# Substitutions in a minibinder against a bacterial AMMECR1 domain protein

## The starting design

The target is a bacterial AMMECR1 domain-containing protein, and the binder is a 94-residue minibinder. All structures and binding effects described here are computed, not measured.

Target sequence: MSAFLYVCTAAENETEQQKPGGEAKMKEIKSGEWSPGLSDSEKETLFEIAEDTLEWCVKGAEKPFSFEKYKITKKMKVFTATFVTLKIKGRLRGCIGSLSPVAPMYKSVHENAVLASMRDHRFRPVAAAELKLLNVHISLLSPIISIPSADDFKLGEHGIIIEKGMYRAVYLPEVATEQKWTKEETLSSLSMKAGMSNDSWKKGAKFKVFSSVVLSKEDDH

Starting binder: MRYLLVAMGRLSEKRAKKALRELKKELPGFKKMEANPFPRGIIMIRAELETDDDSPDVLPKLFRELRGSSFFDILEDPDDEFDNFWQLKPLPPR

Folding the sequences together gives this model.
Amino acid sequence: MSAFLYVCTAAENETEQQKPGGEAKMKEIKSGEWSPGLSDSEKETLFEIAEDTLEWCVKGAEKPFSFEKYKITKKMKVFTATFVTLKIKGRLRGCIGSLSPVAPMYKSVHENAVLASMRDHRFRPVAAAELKLLNVHISLLSPIISIPSADDFKLGEHGIIIEKGMYRAVYLPEVATEQKWTKEETLSSLSMKAGMSNDSWKKGAKFKVFSSVVLSKEDDH
Amino acid sequence: MRYLLVAMGRLSEKRAKKALRELKKELPGFKKMEANPFPRGIIMIRAELETDDDSPDVLPKLFRELRGSSFFDILEDPDDEFDNFWQLKPLPPR
């Protein structure tokens, strides 16, 4: 089993249509019907893990990270694929995750926070001075399901994986929505992202889909 | 080893052509360079690199070279308000 680390295309649309307010401190955006069923307390705990991880690794990771102070529930122990996305002032600063649910959710969030801050080679490692500027997004992914054809891909709901031979690529659910692409435009772009021709999705390709729940907090900065 | 550079974002055709000229100049191992338009001003740039370097740090090295290049500076123009996506990934053998 290979756990592929994916550099994601971040949805960078920090638009004013987001409605700030007291209840908007924790935000949850679902692309489909699937949900891990987390309570508000569980979501807050995942954020605490991510934020504490960022401080820990950016400041040198001098002692082993400990999960002892957190209330880790059975739901947070479910093996779940996650992405951690870091933004500063709406711009991508790091984003790493996995499509494979190879670790419990809470550990996956911790590991991907380290990777997004320290090992996203598109960026220099996060500096300590940047910690207070980070806006953290946690993507929790549904199980991945094979679909019989591209016809079953539901634009706006599904993240999608194309596979043809050893060529593969993925878009998270929000990518097509942000770009305002049609289904065909999305599949064409995905084919090319995989290294294939723009029409490779039409014949001999296999597709898998998933949906996501994206957790974020309103930025107080 | 074969690698694919994919870069995507809102760019004019003029800026995309400039980026490809700089990539060819600074990193001549990249070939099969394409600028592929998509609706609403999106351009996907692709380029392939074949190298004999099989060390485990080849991708971090290539990322550092790209990040220090004029190609990358053109894609990351701070005057643009859109966010560019880019990645470098292995391709299957021929």

The binder's sheet lies against the target helix bearing Ser189, Met192 and Lys193, while binder Met8 meets target Tyr171 and Trp181. The binder's second helix rests on the target's His121–Phe123 loop, and its tail reaches target Met166 and Tyr167. Each trial modifies the current lead, the best design up to that point.

## Strands 1 and 4 and neighbouring loops

Trial 1 makes D83N in the loop before strand 4. The variant is predicted to bind about as well as the current lead, and it is not kept. Binder Asp83 lies near the like-charged target Glu12, whereas asparagine has no stable contact. Removing this potential repulsion brings no evident gain.

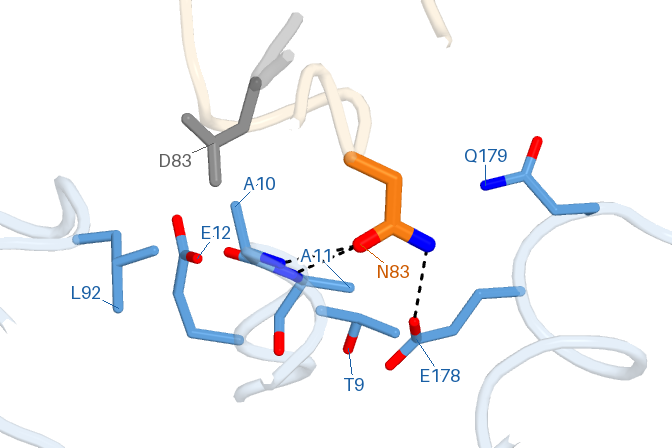
D83N near target Glu12 and Leu92, with the old side chain in gray, the new one in orange and target residues in blue. Each close-up shows one of several predicted models, with close polar atoms joined by dashes; only those that persist from model to model count as bonds in the text.

Trial 2 combines M8E in strand 1 with F85W in strand 4. Modelled binding is impaired, and both are dropped. Binder Met8 packs against target Tyr171 and Trp181, which glutamate only grazes. Trp85 gains packing on target Thr9 and Lys193, but helix 2 loses some contacts. A charge facing aromatic rings is a plausible cost, although neither substitution is isolated.

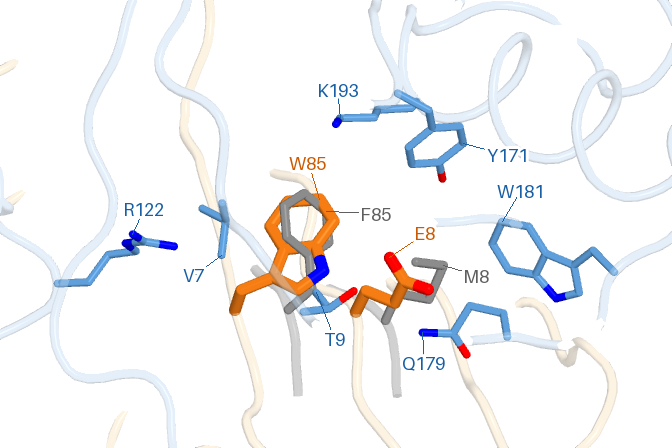
M8E and F85W with target residues including Thr9, Tyr171, Trp181 and Lys193.

Trial 3 changes the tail by P92M. A large impairment is predicted, so proline stays. Binder Pro92 packs against target Met166 and Tyr167, while methionine only brushes Met166. Despite new contacts elsewhere, binder Lys89 also loses its hydrogen bond to the backbone of target Lys193. The rigid proline ring may hold the tail in register.

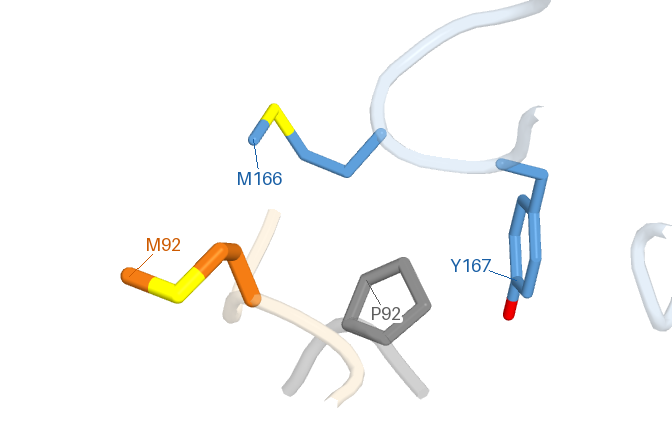
P92M beside target Met166 and Tyr167.

Trial 4 pairs R10L in strand 1 with K89F in strand 4. Carrying both, the binder is expected to bind far worse than the current lead, and the pair is rejected. Binder Arg10 has no stable contact, but Lys89 hydrogen-bonds to the backbone of target Arg168 and Lys193, which a phenylalanine side chain cannot do. That loss is a likely cause, but the variant has no reliable placement and R10L may contribute.

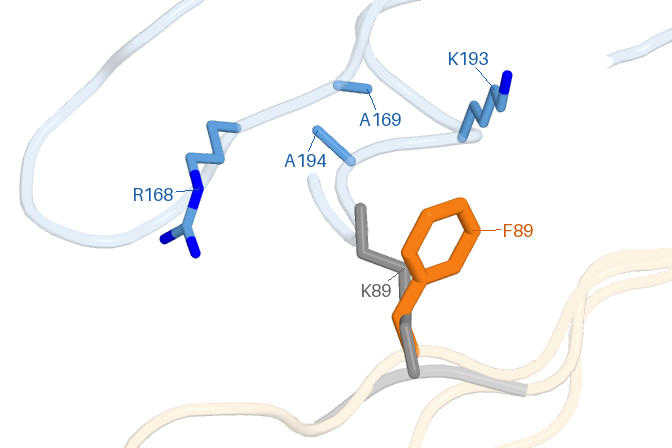
K89F, overlaid on the earlier design's pose, with target Arg168, Ala169, Lys193 and Ala194.

Trial 5 introduces V6E in strand 1. Affinity is predicted to fall sharply, so valine is retained. Binder Val6 packs against target Lys193. Glutamate might seem a natural partner for lysine, yet no dependable binding arrangement emerges. Burying a charge or disturbing the strand could be responsible.

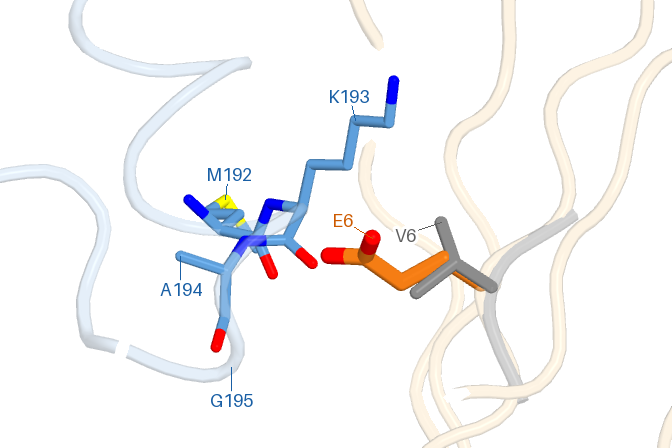
V6E, overlaid on the earlier design's pose, beside target Met192 to Gly195.

## Helix 2 and the sheet

Trial 6 combines F63Y in helix 2 with F85G in strand 4. The variant is expected to bind more tightly, and it becomes the current lead. Binder Tyr63 packs against target His121 and Arg122, as phenylalanine does. Gly85 gives up faint contacts with target Val7 to Thr9, and binder Asp83 no longer sits near target Glu12. Glycine may let the adjoining loop settle differently, but neither substitution can be credited alone.

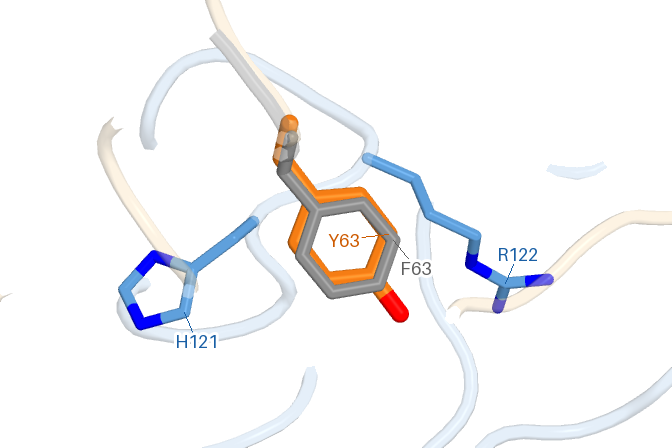
F63Y against target His121 and Arg122.

Trial 7 pairs M8P in strand 1 with R40K in the loop after strand 2. Severe impairment is predicted, and neither is kept. Binder Lys40 trades arginine's packing on target Lys180 for a salt bridge with target Glu185. Pro8 loses the contacts with target Tyr171 and Trp181, and binder Met44 and Arg46 each lose a contact with the target helix. Proline lacks a backbone NH and may distort the sheet.

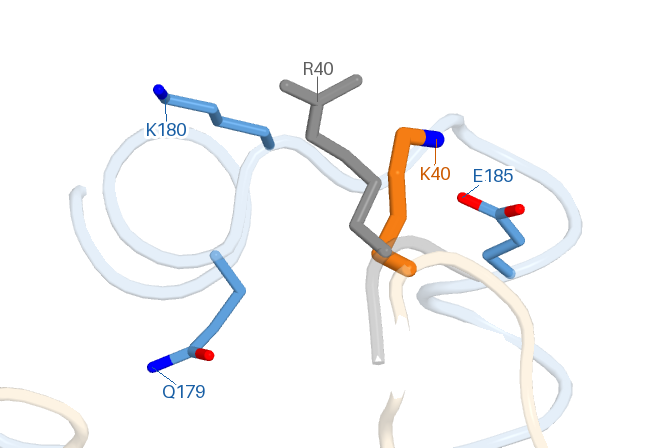
R40K with target Gln179, Lys180 and Glu185.

## Strand 4 and the loop before it

Trial 8 alters the loop by F82E. Enhanced binding is predicted, and this variant becomes the current lead. Binder Phe82 packs on target Ala10, whereas glutamate lightly touches target Arg91. Binder Arg10 also gains a hydrogen bond to target Gln179. An acidic residue may suit the surroundings of Arg91 better than an aromatic ring, although its direct contact is marginal.

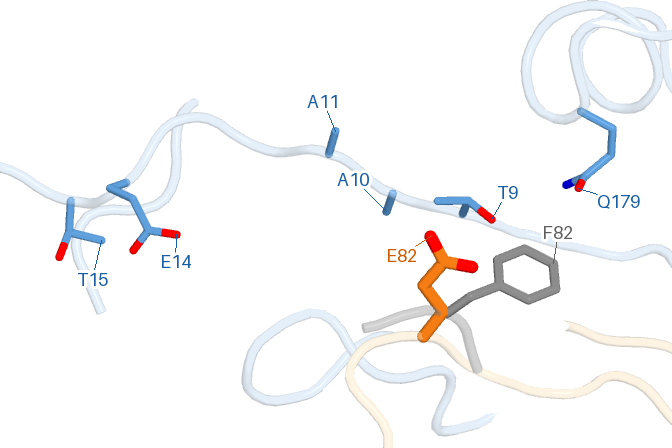
F82E with target residues including Thr9, Ala10, Glu14 and Gln179.

Trial 9 places N84L in the same loop. With it, the binder is expected to bind like the current lead, which stands. Neither side chain contacts the target steadily, so the added hydrophobic surface appears to have no partner.

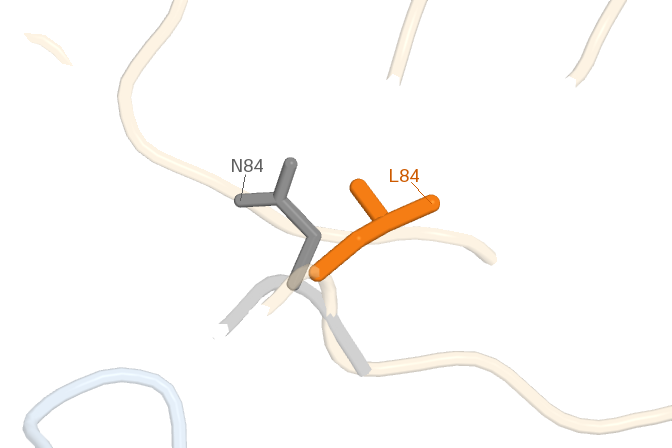
N84L, with no target residue close enough to be drawn.

Trial 10 combines D83N with G85F, which restores the original strand 4 residue. Computed affinity decreases, and both are discarded. In the current lead, binder Asp83 forms a salt bridge with target Arg91 and a hydrogen bond to the backbone of target Leu92. Asparagine loses both, and the Arg10 hydrogen bond also disappears. Phe85 packs on target Lys193, and binder Glu76 takes up a salt bridge with Arg91. D83N may cost more than in trial 1 because the aspartate now has partners, but G85F could equally be responsible.

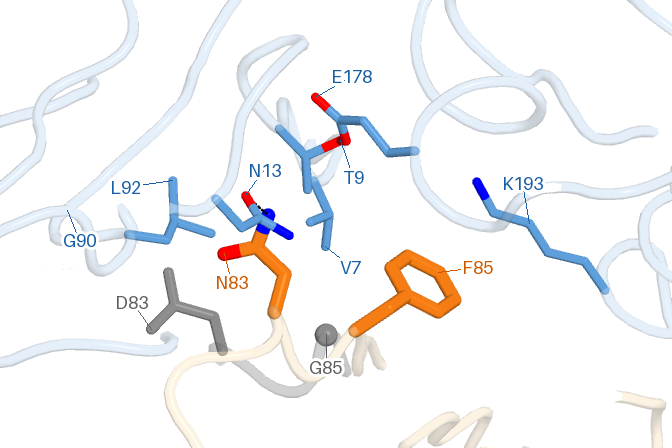
D83N and G85F with target residues including Val7, Thr9, Leu92 and Lys193.

Trial 11 makes L88V in strand 4. The variant is predicted to match the current lead in binding, and it is not adopted. Neither residue has a stable target contact, and valine is generally comfortable in a strand.

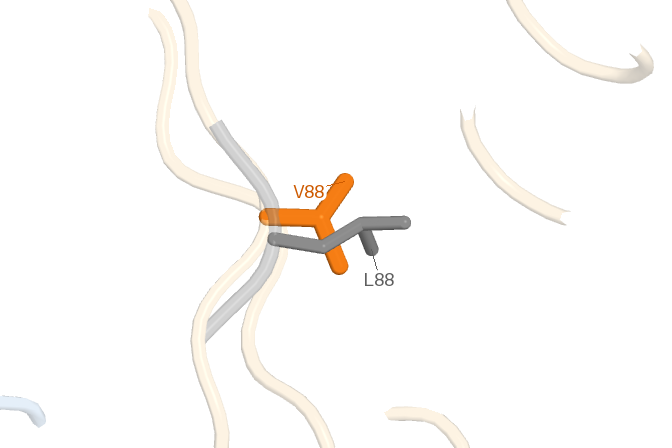
L88V, with no target residue near enough to appear.

Trial 12 pairs E82Y in the loop with Q87V in strand 4. The predicted effect is weaker binding, so the current lead holds. Binder Tyr82 makes a backbone hydrogen bond to target Arg91 but carries no charge, and the bond between binder Arg10 and target Gln179 is lost. Position 87 exchanges faint contacts with target Leu5 and Lys193 for one with Val7. The result fits a preference for acid over aromatic at 82, though Q87V may contribute.

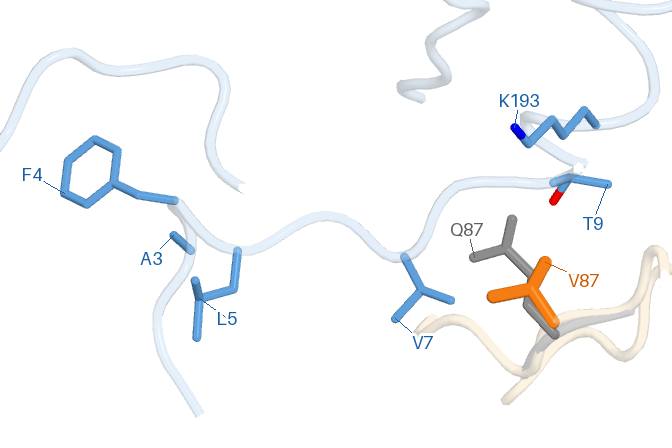
Q87V with target residues including Leu5, Val7 and Lys193.

## Helix 2 and strand 1

Trial 13 changes helix 2 by R67S. Impaired binding is predicted, and arginine stays. Binder Arg67 packs against target Arg122 and Phe123 and hydrogen-bonds to the backbone of target His121. Serine bonds to the backbone of Arg122 instead but loses the packing, which suggests that side-chain length matters here.

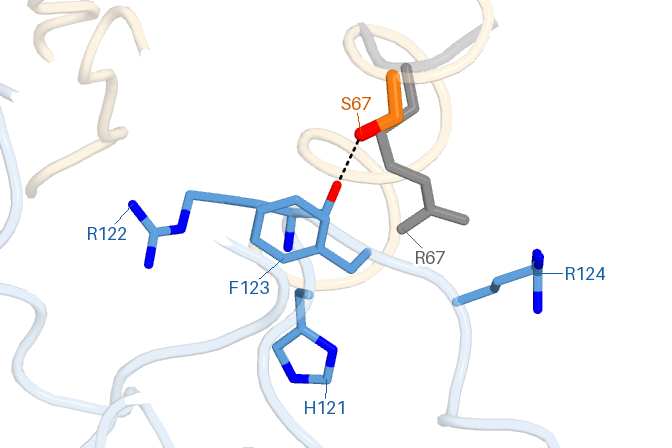
R67S beside the target loop from His121 to Arg124.

Trial 14 combines L4M in strand 1 with E82D in the loop. Carrying these, the binder is expected to perform like the current lead, and neither is retained. Binder Met4 packs on target Gly195, which leucine only grazes. Asp82 keeps the negative charge but has no stable contact. The Arg10 hydrogen bond to target Gln179 is lost again, so it is either dispensable or offset by new packing.

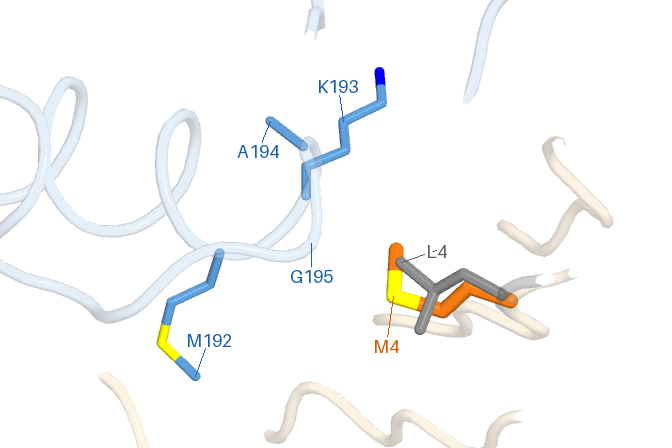
L4M beside target Met192 to Gly195.

Trial 15 introduces M8V in strand 1. Affinity is expected to decrease, so methionine stays. Valine loses the packing against target Tyr171 and Trp181 and merely brushes target Ala10. Because valine is hydrophobic and suits strands, this single substitution points to reach as a requirement at position 8.

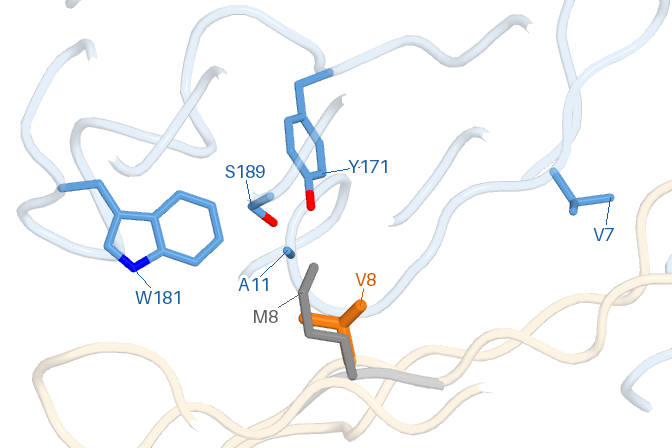
M8V with target residues including Tyr171, Trp181 and Ser189.

Trial 16 pairs M8S in strand 1 with D80Y in the loop before strand 4. The variant is predicted to bind much less tightly than the current lead, and it is rejected. Binder Ser8 has no stable contact with the target's aromatic pair. Tyr80 loses the backbone hydrogen bond that Asp80 makes to target Arg91, and the Arg10 hydrogen bond goes too. Both substitutions may contribute to the loss.

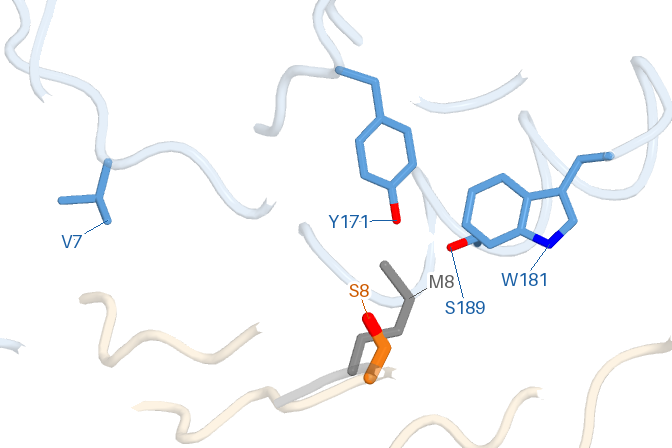
M8S with target Val7, Tyr171, Trp181 and Ser189.

## The resulting complex

The best design overall is the trial 8 variant, carrying F63Y, F82E and F85G. It is predicted to bind better than the starting design, with a confidently modelled interface.

Final binder: MRYLLVAMGRLSEKRAKKALRELKKELPGFKKMEANPFPRGIIMIRAELETDDDSPDVLPKLYRELRGSSFFDILEDPDDEEDNGWQLKPLPPR

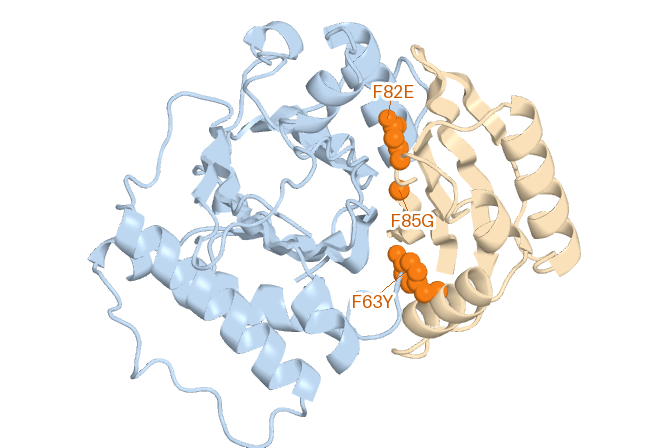
The whole final complex, with the target in pale blue, the binder in pale orange and side chains that differ from the start as orange spheres.

## What the target wants

The predictions favor a long, nonpolar side chain at binder position 8, reaching target Tyr171 and Trp181. Every variant that replaces Met8 fares worse. They also favor Val6 near target Lys193, Pro92 against target Met166 and Tyr167, and, less certainly, Lys89 as a donor to the target backbone.

The target's His121–Phe123 loop is served by an aromatic ring at binder position 63 and a long arginine at 67. Near target Arg91, the predictions lean toward an acidic binder loop with Asp80, Glu82 and Asp83, followed by Gly85, although only Glu82 is supported by a single substitution. Binder Asn36, Phe38, Met44 and Arg46 cover target Met192 and its neighbours, but remain untested.

Positions 84 and 88 tolerate the substitutions tried. The predictions argue against a negative charge at 6, a short or acidic residue at 8, a short one at 67, an aromatic at 82 and loss of the proline at 92.